Shaping a nanobody against a phage tail assembly chaperone

The target is a tail assembly chaperone, or possibly one domain of it, from an unclassified Caudoviricetes phage. The site combines hydrophobic helical surfaces with an N-terminal stretch and an acidic loop.

Target sequence: MASTKNEVPDFDALEGHEIFKPVDTLRPSQRLRLTAKVLPMVDDSDEFTDENMAVLADMTEFLEDNGYIADLDAWTRFFSTHGIEGAITLATAYAGEATGAKQ

Starting nanobody sequence: QVQLVESGGGLVQPGGSLRLSCAASGFTFSKYNMAWFRQAPGKEREGVSWLLGGDVLTTYVDSVKDRFTISRHNANNTVYLQMNMLKPEDTAIYYCAAISPFNVLGWIIGKYYWGQGTQVTVSS

Predicted starting complex, target first:
């Protein structure tokens, strides 16, 4: 049971949030597919490893290929401007919002 | 291994300012998502401010927007929270928090490493 409010920020408060298709416009099947993609991800480590990078690359490719990115050119520019850390942070925040893992 | 130590709390009058510091060690500081949380007496702990993606993205809850500023100084492995125009409602224990963006599930569910907290009291 969560005893903390606002554990992660509202996705709409993040710069770049409009790159992604709004969560409330996703079909139920899209939300379920994203949930199925995210939930099996297991990582006991905070380290920057090849395995962790592969997991994040796979999630990012899934988002790109399955209609979650509303503006692919903006996504590419965001990645170029803010680097992998910024891009991964934004993508995982979106996934949390879309799957309901965020409170 | 991961250690976060807050400092800078204290007693201040309404309208005053304080700057909180969080000294971090045991991880690659420049790559972690950093946040400040607070817990007022009898209330749930709540997120206040975030500095994400190697300080690319900053955001705040509405109640502190334009009064609080989160910042990071990578050379010193320190995160700051500048708090201006303090109100009695800001009275709380303030916690520094950190999470690697590469810990995907942990980040999604808010599984942070936590400091021990520093007390901020805003009272006449």
């Amino acid at each position: 049971m969560a005893s903390t409010k606002n554990e992660v920020p509202d996705f709409d408060a993040l710069e770049g949030h409009e790159i992604f298709k709004p969560v409330d416009t996703l079909r139920p099947s899209q939300r379920l597919r994203l949930t199925a993609k995210v939930l099996p991800m297991v990582d006991d480590s905070d380290e920057f490893t090849d395995e962790n990078m592969a997991v994040l690359a796979d999630m990012t490719e899934f988002l790109e290929d399955n209609g979650y990115i509303a503006d692919l050119d903006a996504w590419t520019r965001f990645f170029s401007t803010h680097g992998i850390e910024g891009a991964i942070t934004l993508a995982t925040a979106y996934a949390g919002e879309a799957t309901g893992a965020k409170q | 291994q991961v250690q976060l130590v807050e400092s800078g709390g204290g007693l201040v009058q309404p309208g005053g300012s304080l700057r909180l510091s969080c000294a971090a060690s045991g991880f690659t500081f420049s790559k972690y998502n950093m946040a400040w949380f607070r817990q007022a007496p009898g209330k749930e702990r709540e997120g206040v401010s975030w500095l994400l993606g190697g300080d690319v993205l900053t955001t705040y809850v509405d109640s502190v927007k334009d009064r609080f500023t989160i910042s990071r100084h990578n050379a010193n492995n320190t995160v700051y929270l500048q708090m201006n125009m303090l109100k009695p409602e800001d009275t709380a224990i303030y916690y520094c928090a950190a999470i690697s963006p590469f810990n995907v599930l942990g980040w999604i569910i808010g599984k942070y490493y936590w400091g021990q907290g520093t007390q901020v009291t805003v009272s006449s």

Numbering is sequential along each chain, with no antibody scheme. Every structure and effect on binding here comes from computation, not experiment. Each candidate makes replacements in the template, the best design so far.

Initially, the binder's framework pairs backbones with target K5, and its CDR2 residue W50 rests against target N6, V8 and P9. Its CDR3 reaches both the acidic loop and the helices.

Do N33->S and F102->L improve complementarity with the target? No, predicted binding is essentially unchanged, so the template stays. In CDR3, phenylalanine touches target F48, M53, L56 and I88. Leucine keeps F48 and L56 and adds E47 and N52, suggesting that a smaller hydrophobic group can serve. In CDR1, position 33 loses only a faint contact with target T89.

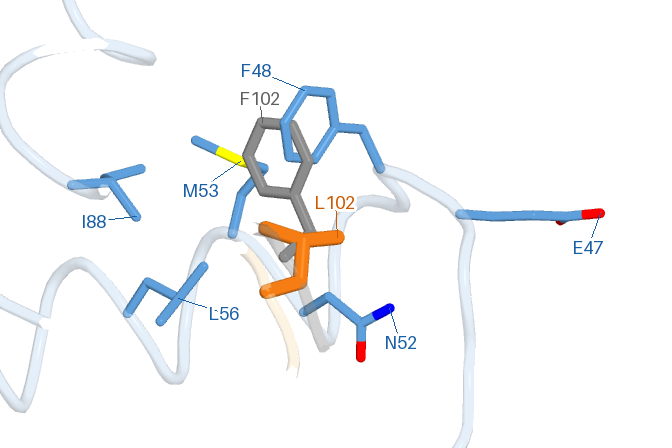
F102->L near target F48, N52, L56 and I88, with the old side chain gray, the new one orange and target residues blue. Dashes in these pictures mark polar contacts in a single prediction; some don't hold up in repeat predictions, and the text doesn't count them.

Compare a candidate carrying G53->L, L57->M, P101->N and F102->L with the template: which binds more tightly? Neither; they look equivalent in the model. In CDR2, leucine 53 settles against target E85 and G86, while methionine 57 keeps target E15 but loses F78. Positions 101 and 102 only graze the target. Gains and losses may cancel.

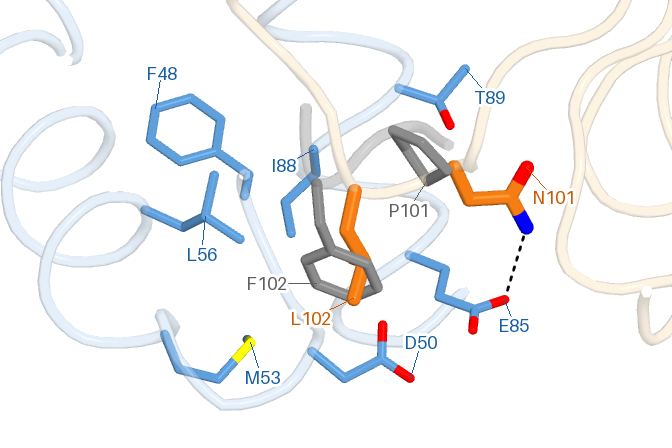
F102->L and P101->N near target F48, L56, E85 and I88.

Would Y32->G, G53->R, L57->V and W107->N make binding worse or better? Far worse, by prediction, with no reliable binding arrangement found. CDR3's W107 covers target V8, P9 and T92, a largely nonpolar surface that small, polar asparagine may cover poorly. The other replacements could also contribute.

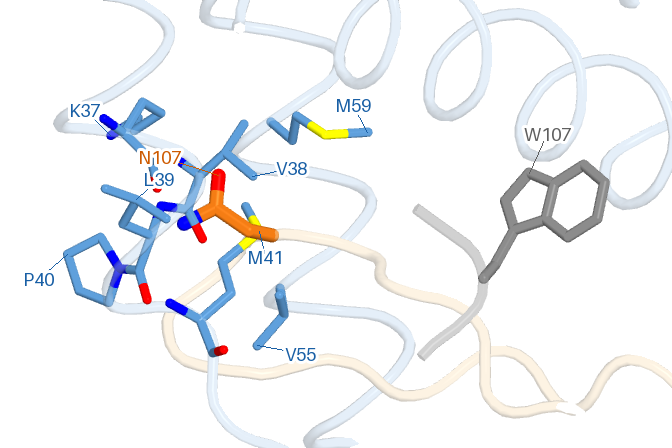
W107->N, laid onto the earlier design's pose, near target V38, L39 and M41.

Do G53->K, P101->G, F102->R and V104->I improve the fit? No, predicted binding worsens greatly, and the candidate cannot be placed with confidence. Arginine brings charge where binder F102 meets hydrophobic side chains, and isoleucine adds bulk where binder V104 meets target M41 and T92. Either could hurt, but neither is isolated.

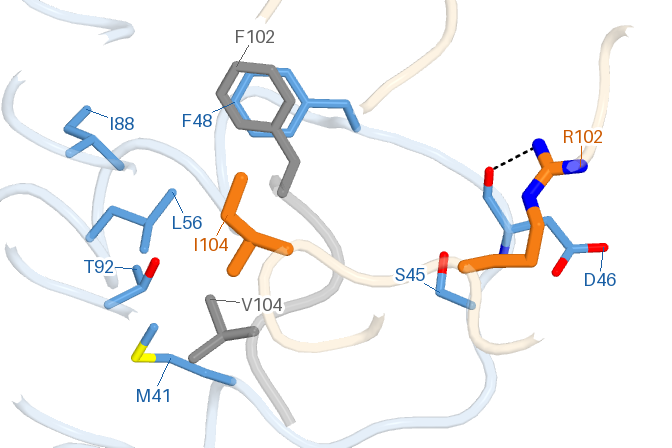
V104->I and F102->R near target M41, F48, L56 and T92.

Which binds more tightly, the template or a candidate with K31->N, W50->K, I99->E and Y113->D? The template, by a wide computed margin; the candidate's position is uncertain. Lysine removes the broad ring lying against target V8 and P9. Aspartate replaces a tyrosine that hydrogen-bonds to target D46, possibly setting like charges together.

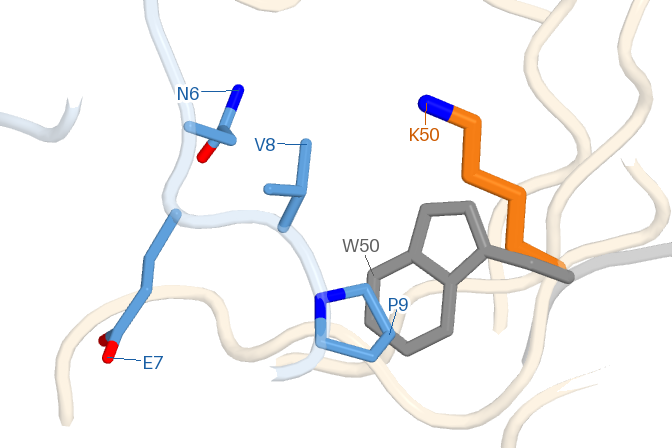
W50->K near target N6, E7, V8 and P9.

Would S100->H, P101->H, F102->M and I109->Y, all in CDR3, help or hurt? Neither, according to the prediction. Histidine 100 trades a hydrogen bond to the backbone of target D46 for contact with F48. Methionine 102 retains target F48, L56 and I88, plausibly because it is flexible and nonpolar. Positions 101 and 109 remain peripheral.

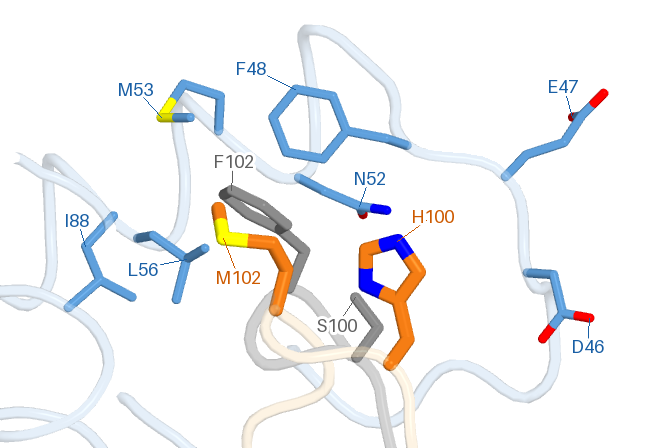
F102->M and S100->H near target D46, F48, L56 and I88.

Do N33->D, L52->F, S100->D and F102->Y improve the interface? No, modelled binding worsens. Phenylalanine 52 keeps target T89 and adds P9 and L14, but positions 100 and 102 lose their steady contacts. Aspartate may be repelled by the acidic loop, and tyrosine's hydroxyl may suit the hydrophobic patch poorly.

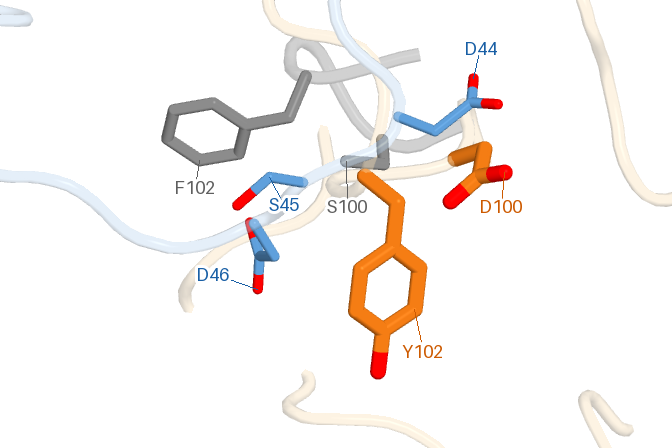
F102->Y and S100->D near target D44, S45 and D46, with the old binder laid onto the new pose.

Compare W50->K plus Y112->V with the template: which holds the target better? The template is predicted to, by far, and the candidate finds no dependable placement. The tryptophan is again removed, and valine cannot make the hydrogen bond from binder Y112 to the backbone of target E7. Both losses probably loosen the hold on the target's N-terminal stretch.

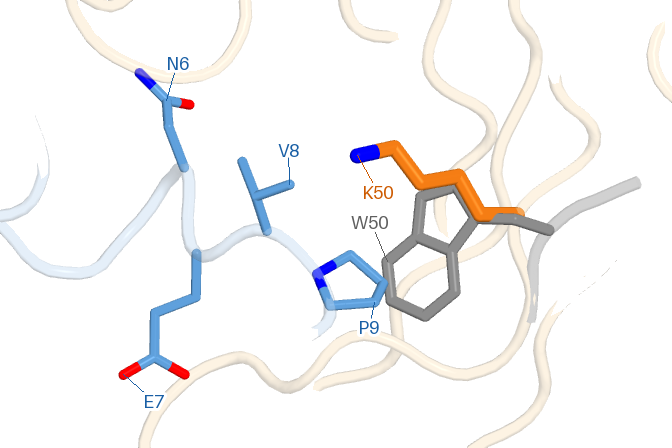
W50->K beside target N6, V8 and P9.

Would G53->L and V56->L, both in CDR2, make binding worse or better? Worse, the model says. Leucine 53 touches target E85, but position 56 loses its contact with target H82. The longer side chains may fit this helical surface less well together.

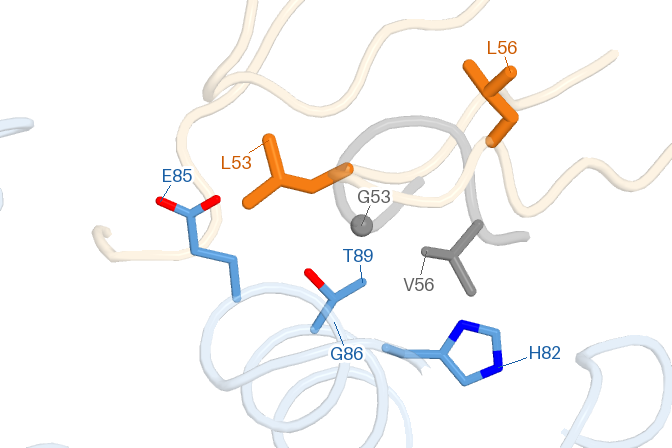
G53->L and V56->L near target H82, E85, G86 and T89.

Do Y32->H and G53->R improve complementarity? No, predicted binding worsens. Arginine forms a salt bridge with target E85 and touches F48, while position 32 loses only a slight contact with target D46. The contacts do not explain the decline.

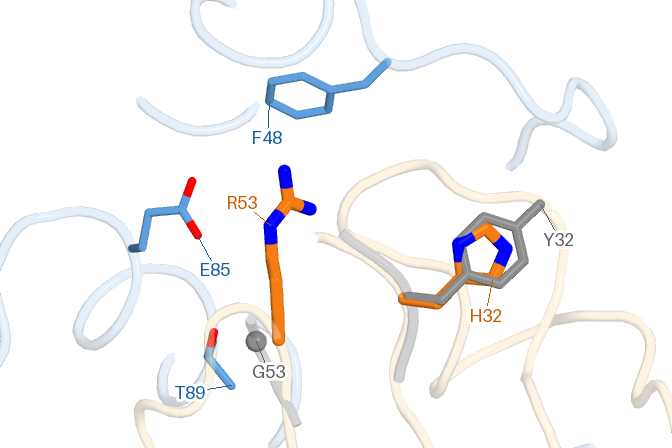
G53->R and Y32->H near target F48, E85 and T89, with the old binder laid onto the new pose.

Which binds more tightly, the template or a candidate with Y32->N and S100->Y? Neither stands out in the computation. Both positions lose contact with target D46, including the serine's hydrogen bond, while the binder's CDR2 gains target G86 and L90. That hydrogen bond appears dispensable here.

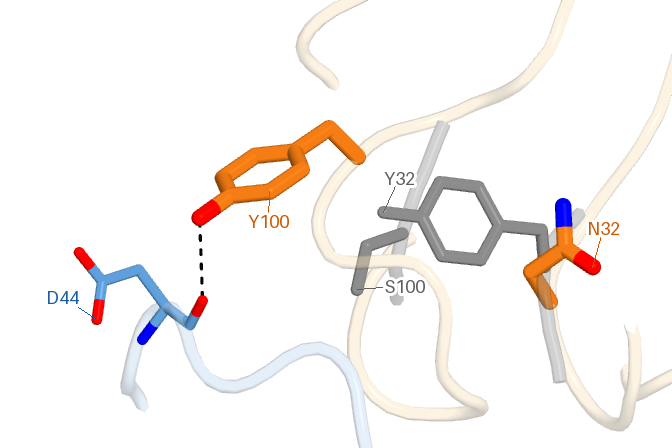
S100->Y and Y32->N near target D44, with the old binder laid onto the new pose.

Would W50->K with V104->I help or hurt? It is predicted to hurt greatly, leaving no trustworthy arrangement. Every candidate with lysine 50 has fared this way, suggesting that the ring against target V8 and P9 matters. Yet isoleucine 104, replacing the valine beside target M41 and T92, has also appeared only in such candidates.

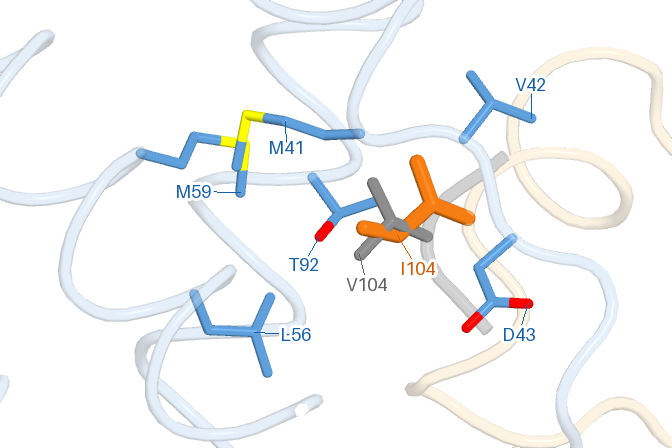
V104->I near target M41, V42, L56 and T92.

Do P101->Y, F102->I, V104->E and I108->L improve the fit? No, computed binding is about the same, though the binder shifts. Tyrosine 101 and isoleucine 102 both touch target F48. Positions 104 and 108 disengage, while binder L105 picks up target M41, which may compensate.

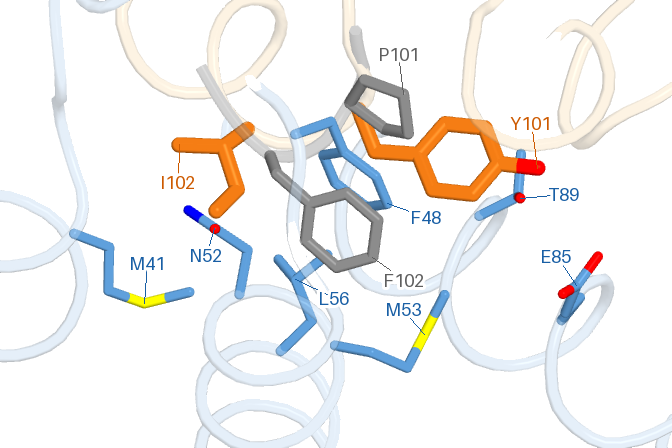
F102->I and P101->Y near target F48, L56 and E85, with the old binder laid onto the new pose.

Compare P101->I, W107->F, I108->P and I109->L with the template: which binds more tightly? The candidate is predicted to, and it becomes the template with all four replacements. Isoleucine 101 rests against target E85 and I88, which the old proline at most grazed. As the binder shifts, position 107 moves from target V8, P9 and T92 to hydrophobic V38, L39 and V42. Proline 108 gives up target G96 and A101, and leucine 109 brushes V42. Better nonpolar packing may explain the gain, but no single replacement can claim it.

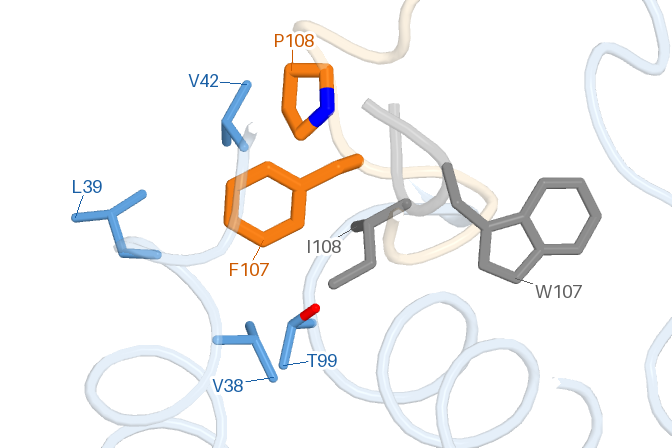
W107->F and I108->P near target V38, L39, V42 and T99, with the old binder laid onto the new pose.

Would G53->P and V56->A make this new template worse or better? Worse, by prediction, so both are dropped. Proline touches target E85 and T89, but alanine loses the valine's contacts with target H82 and G86. Alanine may be too short, and proline may constrain the CDR2 backbone.

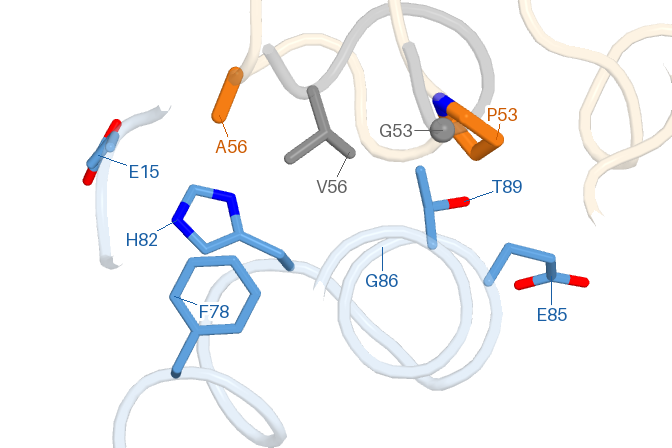
G53->P and V56->A near target H82, E85, G86 and T89.

Do V56->T and P108->I improve complementarity? Yes, predicted binding improves greatly, and both enter the template. Threonine, shaped like valine but more polar, stays against target H82, now with a backbone hydrogen bond. The restored isoleucine meets target V38, A95 and G96, where proline had no lasting contact. Binder T28 in CDR1 also gains hydrogen bonds to target D46. The two replacements' shares cannot be separated.

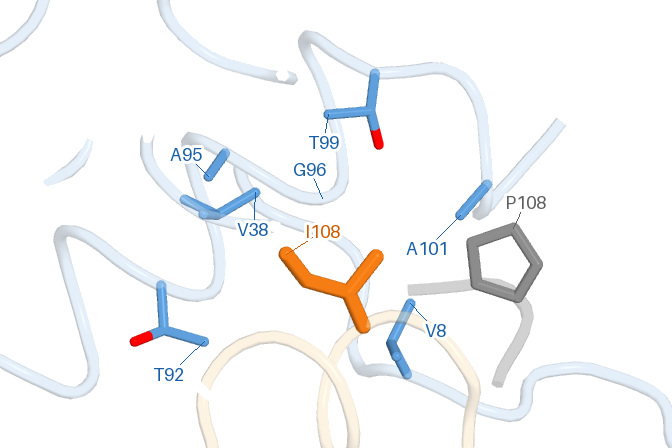
P108->I near target V38, A95 and G96, with the old binder laid onto the new pose.

Which binds more tightly, this template or a candidate with T56->V and F107->W? The template, by a large predicted margin. Valine still touches target H82 but lacks the hydrogen bond, and binder T28 loses target D46. Phenylalanine 107, which in this template lies against target V8, P9 and T92, gives way to tryptophan with the same partners. Its extra bulk might disturb the loop, or the loss may come from position 56.

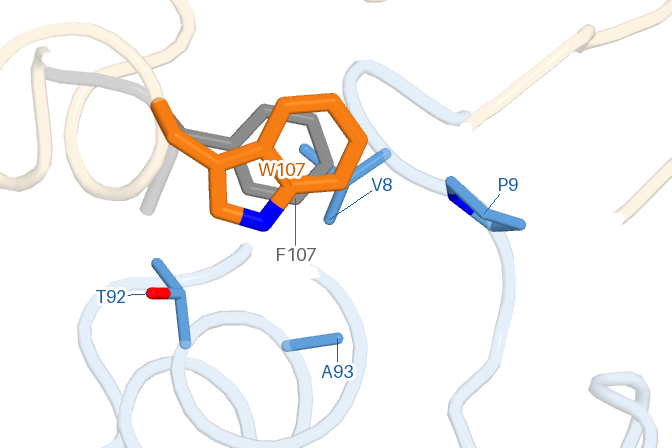
F107->W near target V8, P9, T92 and A93.

The best design carries V56->T, P101->I, W107->F and I109->L, with position 108 back at isoleucine. Its modelled interface is confident, and its predicted binding is far better than the start's.

Final nanobody sequence: QVQLVESGGGLVQPGGSLRLSCAASGFTFSKYNMAWFRQAPGKEREGVSWLLGGDTLTTYVDSVKDRFTISRHNANNTVYLQMNMLKPEDTAIYYCAAISIFNVLGFILGKYYWGQGTQVTVSS

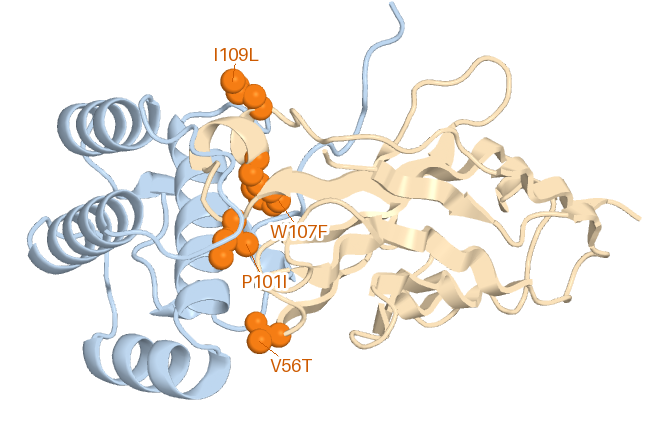
The final complex, with the target pale blue, the binder pale orange and side chains that differ from the start as orange spheres.

The predictions favor a binder that holds the target's N-terminal stretch, helices and acidic loop together. Along that stretch, they favor keeping binder W50 against target V8 and P9, framework backbone pairing with target K5, and binder Y112 bonded to target E7.

In CDR3, they favor nonpolar side chains: I101 beside target E85, F102 against target F48 and L56, V104 against target M41 and T92, F107 against target V8, P9 and T92, and I108 against target V38, A95 and G96. Leucine, methionine and isoleucine also appear tolerated at binder position 102.

Polar contacts complete the modelled interface. Binder T56 meets target H82, binder T28 and Y113 bond to target D46 and D44, and binder K31 forms a salt bridge with target E85. The CDR3 backbone at positions 103 to 105 pairs with target M41 and D43.

The predictions disfavor candidates with lysine at binder position 50, arginine or tyrosine at 102, isoleucine at 104, leucine or alanine at 56, or new aspartates facing the acidic loop. No candidate replacing binder G53 improves on its template. Because replacements always come in groups, these preferences are inferences about combinations.